# Editing a minibinder against a lytic transglycosylase

Target, the catalytic region of a lytic transglycosylase from Pseudomonadota: MENWVDDLNGRGAKYKPLLEAAEKRYGIPSGMLARLAWQESRFREDIVSGRTVSSAGAMGIMQIMTRWHPGVDPLNPAEAIDYAGQFLVRLYKKFGTWELALKAYNWGEGNLAKWLRGEKPEPLETRLYSAQILGDLGMA

Starting minibinder, 72 residues: MITLSDAYRGMRRILLGDNMKEEEVQEKLKEFTPEEVRELVRLGLERLKDWGIIPPFTEEEVDRFYREVMAR

This is the structural model for those sequences.
């Protein structure tokens, strides 16, 4: 069984203090940023280091696309984690719930806004993304 | 070359049930429409490909594995 807590305490252990600090700093529910990092990279060294890059160009522990986030080095875990925390909170403030913030993180703010207006359907990936993260955190 | 086993492996990762038997995967798939099941097959394979576990694959392979999954 692939267990996010076991991975966090295993190959993710060296990132755990950074994740906890960002959660505390930005008022993110305990474990949410860590679970997000696990969702995006599984804490795999080849992904964190940038040896493996997504087909869409997302990189690093938080799978940040420099095309839309040019001011952050996605391969610097401290920088990427702090940036992802800031970004997630900005999404939370914009959309009002952590569920919607997570959907926006995965799908994009513009697409989420269109879905909320009834203008396009939610993709299966986005529905599962928020449900799985919140479920694992006991927030579903 | 990717296989039906890779398709189930991918879907298990998307469904967060890596220990699920094939029967349990099939039962979980009843919660989805046929179109959603096809997308689960694609998402699972794409996830494995993006993470370097399997090589690139074609839409024909996705459709084939989707049909095999639905034939169960």

The target site combines charged residues (Asp7, Arg42, Arg44, Glu125, Arg127), polar ones (Asn3, Ser54, Ser55, Gln132) and hydrophobic ones (Trp38, Ile47, Leu124, Leu128). All structures and binding outcomes here are computed predictions, not laboratory measurements.

Each trial makes one edit to the incumbent, the best design so far, and is judged against it. The first incumbent is the starting design, which has no reliable placement on the target, so its contacts are unknown.

## Binder helix 3 and the loop after helix 1

Q: Trial 1 makes R47S in helix 3. What does replacing a long, positive side chain with a small, polar one do?

A: Predicted affinity is about the same, and the starting design stays. The binder's position remains uncertain.

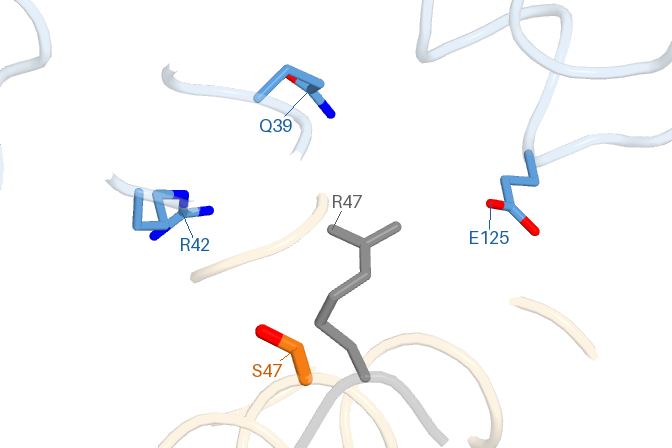
R47S near target Gln39, Arg42 and Glu125, with the old side chain gray, the new one orange and target residues blue. Each close-up shows one of several predicted models, with close polar atoms joined by dashes; the text follows the consensus of the predictions, so the two can differ.

Q: Trial 2, L16I, moves the branch point of a hydrophobic loop side chain. Does the shape matter?

A: The modelled interaction hardly changes, and no clear binding position emerges. Leu16 stays.

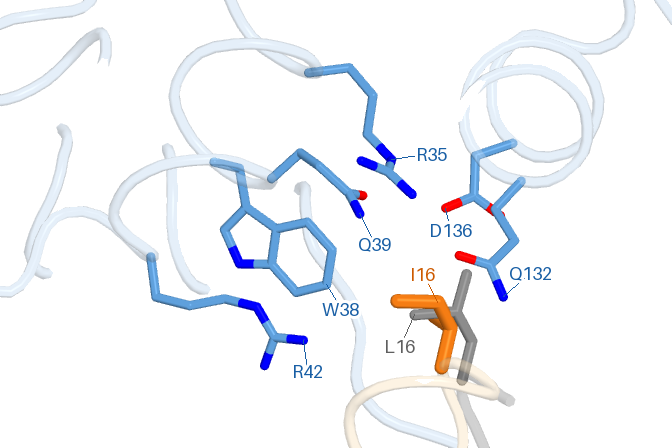
L16I beside target Trp38, Arg42 and Gln132.

Q: Trial 3, K49S, removes a different positive charge from helix 3. What follows?

A: Predicted binding is much as before, with the placement still unresolved. The edit is dropped.

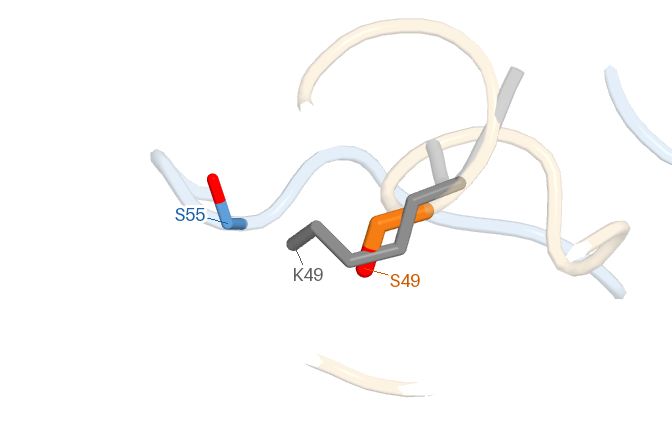
K49S with target Ser55.

Q: Trial 4, L40F, puts an aromatic ring on helix 3. How does it fare?

A: Predicted affinity falls, so Leu40 stays. The ring may be too bulky, but there are no dependable contacts to confirm this.

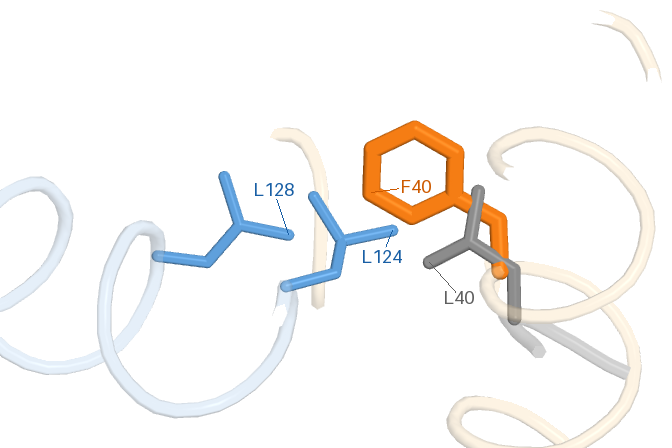
L40F near target Leu124 and Leu128.

Q: Trial 5, L16K, gives the loop a positive side chain in place of a hydrophobic one. What happens?

A: Expected affinity holds roughly level, and the incumbent is unchanged. Like isoleucine, lysine leaves the binder's position unsettled.

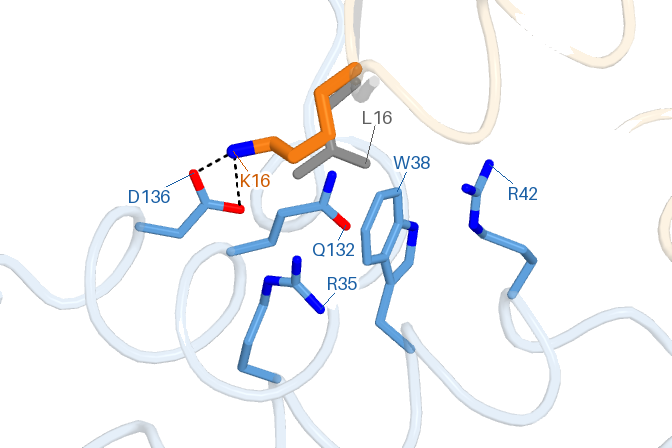
L16K with target Arg35, Trp38, Arg42, Gln132 and Asp136.

Q: Trial 6, W51K, trades a broad ring on helix 3 for a flexible, charged chain. What is the effect?

A: The variant is expected to be a weaker binder and is set aside. Its placement is uncertain, so no particular contact explains the loss.

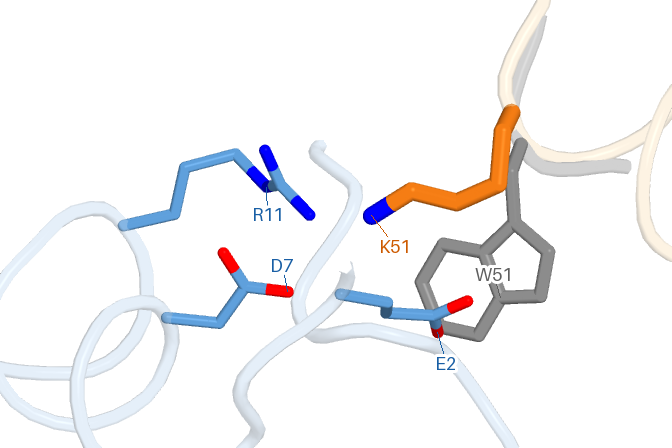
W51K near target Glu2, Asp7 and Arg11, with the old binder laid onto the new pose.

Q: Trial 7, W51L, keeps that position hydrophobic but makes it smaller. How does it compare with the incumbent?

A: Predicted binding is weaker, again without a trustworthy placement. Trp51 stays, and the two replacements suggest that its size or flat shape matters.

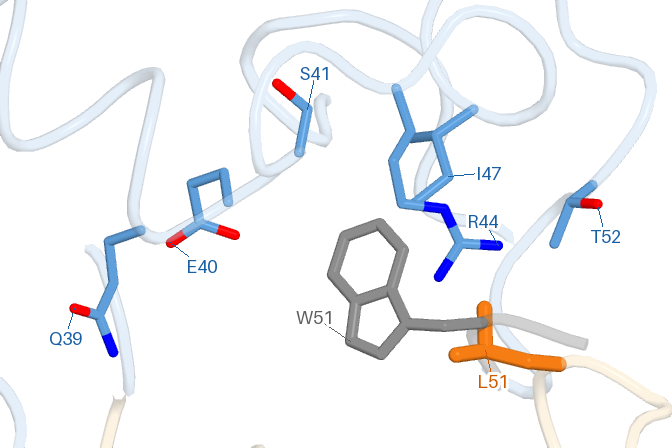
W51L near target Ser41, Arg44 and Ile47.

## Around target Arg42, Arg44 and Ser55

Q: Trial 8, R13Y, replaces a helix 1 arginine, whose contacts are unknown, with a neutral aromatic residue. What changes?

A: Predicted affinity rises sharply, and this becomes the incumbent. The binder now has a defined position, with the backbone of its Tyr13 hydrogen bonding to target Arg42. That bond needs no particular side chain, so the gain may come from removing repulsion between two arginines.

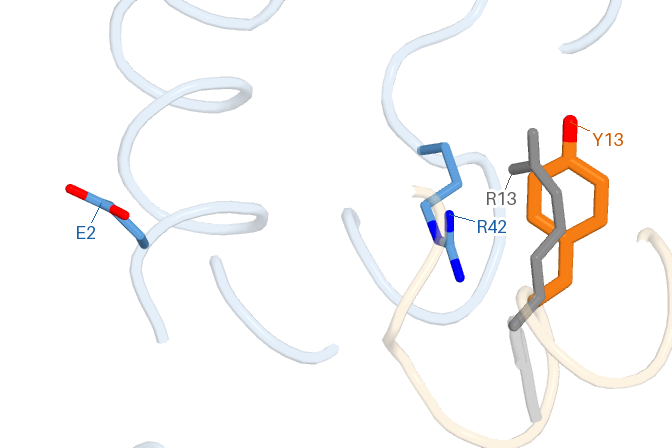
R13Y with target Glu2 and Arg42.

Q: Trial 9 makes K49M in helix 3, where Lys49 only grazes target Ser55. What does an uncharged chain do here?

A: The modelled interaction is about as strong as before, and Lys49 stays. Met49 also just brushes Ser55, which may explain the indifference. Elsewhere, binder Trp51 gains a backbone hydrogen bond to target Arg44, while binder Arg47 nears the like charge of target Arg42.

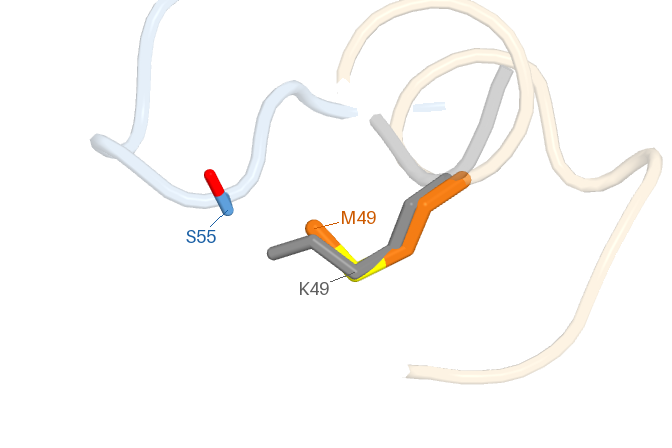
K49M with target Ser55.

Q: Trial 10 repeats W51K, now that Trp51 rests against target Arg44 and Ile47. What happens in this setting?

A: Predicted binding is far weaker, and the edit is rejected. The binder loses its defined position. Lysine probably gives up the ring's packing while bringing positive charge toward Arg44.

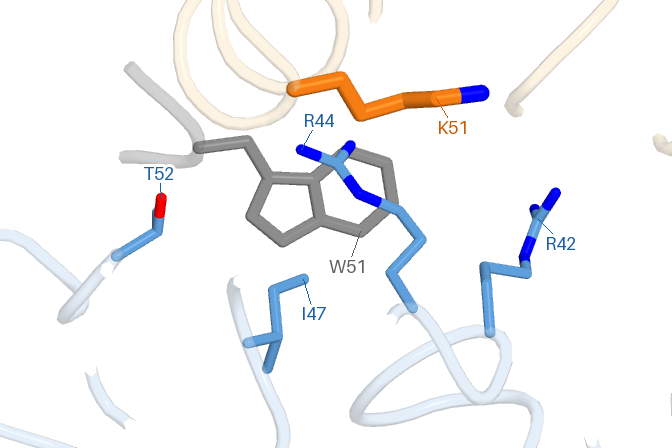
W51K near target Arg42, Arg44, Ile47 and Thr52.

Q: Trial 11 makes I53E in the loop after helix 3, where Ile53 scarcely reaches target Arg44. What does an acid do there?

A: The edit is expected to enhance affinity and joins R13Y in the incumbent. Glu53 forms a salt bridge with Arg44, and binder Trp51 gains a backbone hydrogen bond to the same residue. Turning a marginal contact into a charge pair likely explains the gain.

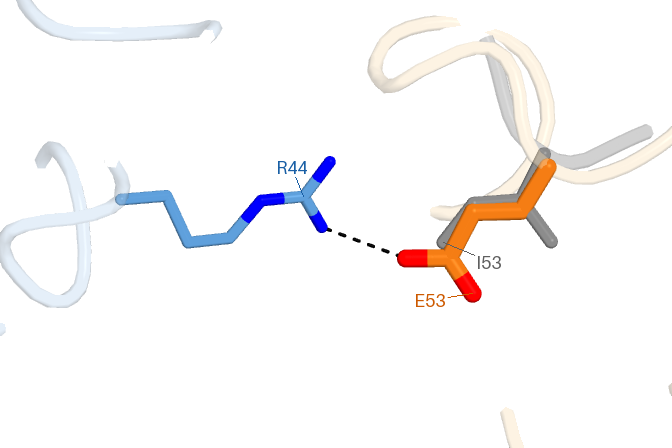
I53E with target Arg44.

Q: Trial 12 makes Y13E in helix 1. Tyr13 lies against target Arg42 and hydrogen bonds to it through the backbone. How does glutamate compare?

A: Predicted affinity barely moves, so Tyr13 stays. Glu13 keeps the backbone bond and forms a salt bridge with Arg42, but binder Asp18 loses its own bridge to that arginine. One charge pair seems simply to replace another.

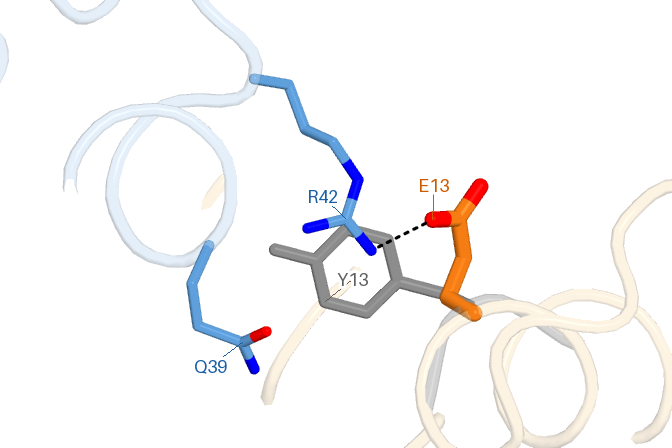
Y13E near target Gln39 and Arg42.

Q: Trial 13 makes W51D in helix 3. Trp51 contacts target Ser41, Arg42, Arg44 and Ile47, with a backbone hydrogen bond to Arg44. What comes of a small acid here?

A: The modelled interaction gets weaker, and Trp51 is retained. Asp51 keeps the backbone bond and packing with Arg44 and adds a salt bridge to it, but loses the other contacts. A charge pair apparently cannot make up for the ring's broad coverage.

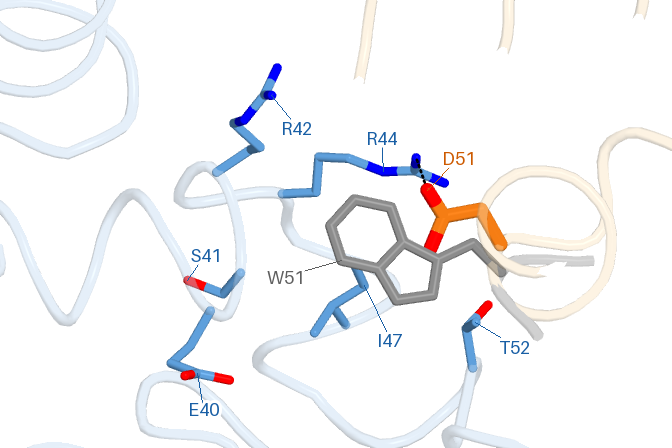
W51D among target Ser41, Arg42, Arg44 and Ile47.

## The binder's loops at the interface

Q: Trial 14, L16G, removes a loop side chain that sits against target Trp38 and Gln132. What is the result?

A: This design is expected to be a much stronger binder and becomes the incumbent. Gly16 only skims target Asn3, Trp38, Arg42 and Gln132, but its neighbours gain hydrogen bonds: binder Leu15 through its backbone to Gln132, and binder Asn19 to Asn3. Meanwhile, binder Tyr13 loses its packing against Arg42, and binder Asp18 approaches the like charge of target Asp7.

Glycine's small size and backbone freedom may let the loop settle closer. Isoleucine and lysine offer neither, though they were tried before the binder had a defined position.

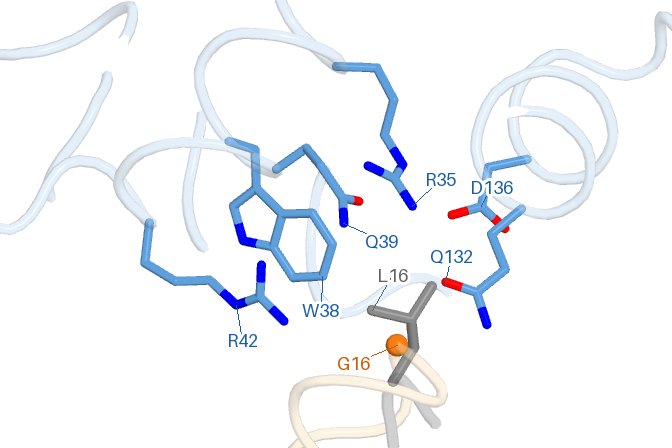
L16G beside target Trp38, Arg42 and Gln132.

Q: Trial 15 makes E53Y, where loop residue Glu53 has a salt bridge with target Arg44. How does an aromatic partner compare?

A: The edit is expected to reduce affinity, so Glu53 stays. Tyr53 lies against Arg44 and hydrogen bonds to it. With both isoleucine and tyrosine ranking below glutamate, negative charge appears to be what counts here.

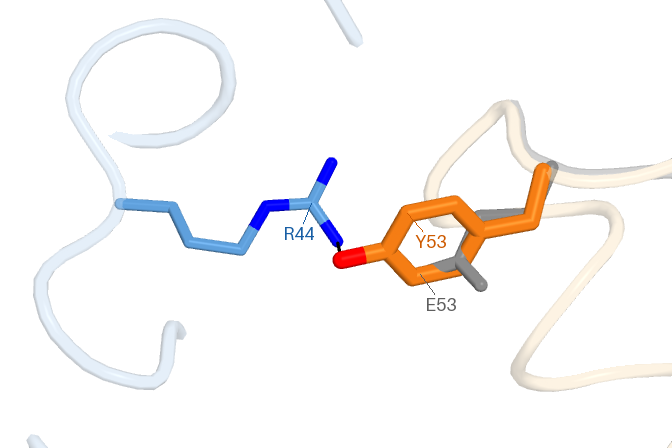
E53Y with target Arg44.

Q: Trial 16 makes D18S. Loop residue Asp18 packs against target Arg42 and forms a salt bridge with it, but also sits near target Asp7. What does removing its charge do?

A: Predicted affinity falls steeply, and Asp18 is kept. Ser18 makes no consistent contact with the target. The pairing with Arg42 probably outweighs any repulsion from Asp7.

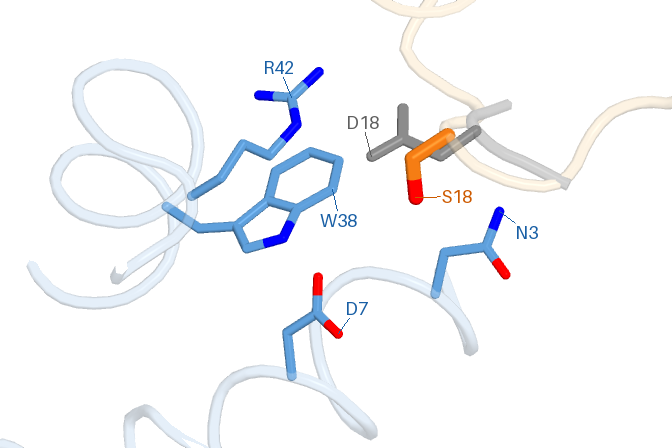
D18S near target Asn3, Asp7, Trp38 and Arg42.

## The whole interface

The best design comes from trial 14 and carries R13Y, L16G and I53E. Its predicted binding is far stronger than that of the start, and its interface is modelled with confidence.

Final sequence: MITLSDAYRGMRYILGGDNMKEEEVQEKLKEFTPEEVRELVRLGLERLKDWGEIPPFTEEEVDRFYREVMAR

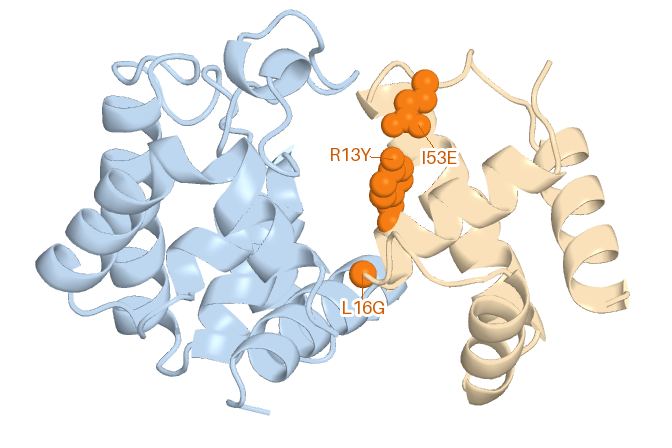
The final complex, with the target pale blue, the binder pale orange and side chains that differ from the start as orange spheres.

The predictions favor a binder that meets the target's Arg42 and Arg44 with acids, here Asp18 and Glu53 respectively. They also favor a broad aromatic side chain at binder position 51, where tryptophan covers target Arg42 and Ile47 while its backbone bonds to Arg44. Position 13 accepts tyrosine or glutamate. Glycine is preferred at 16, in a design where the backbones of binder Ile14 and Leu15 bond to target Gln132, and binder Asn19 bonds to target Asn3.

Other modelled contacts are less tested. Binder Phe32, Glu36, Glu39 and Leu40 gather around target Leu124, and binder Asp50 hydrogen bonds to target Ser55. Salt bridges join binder Glu36 to target Arg127 and binder Arg47 to target Glu125.

The predictions argue against positive charge at binder positions 13 and 51, a smaller residue in place of Trp51, phenylalanine at 40, a bulky side chain at 16, and loss of the acid at 18 or 53.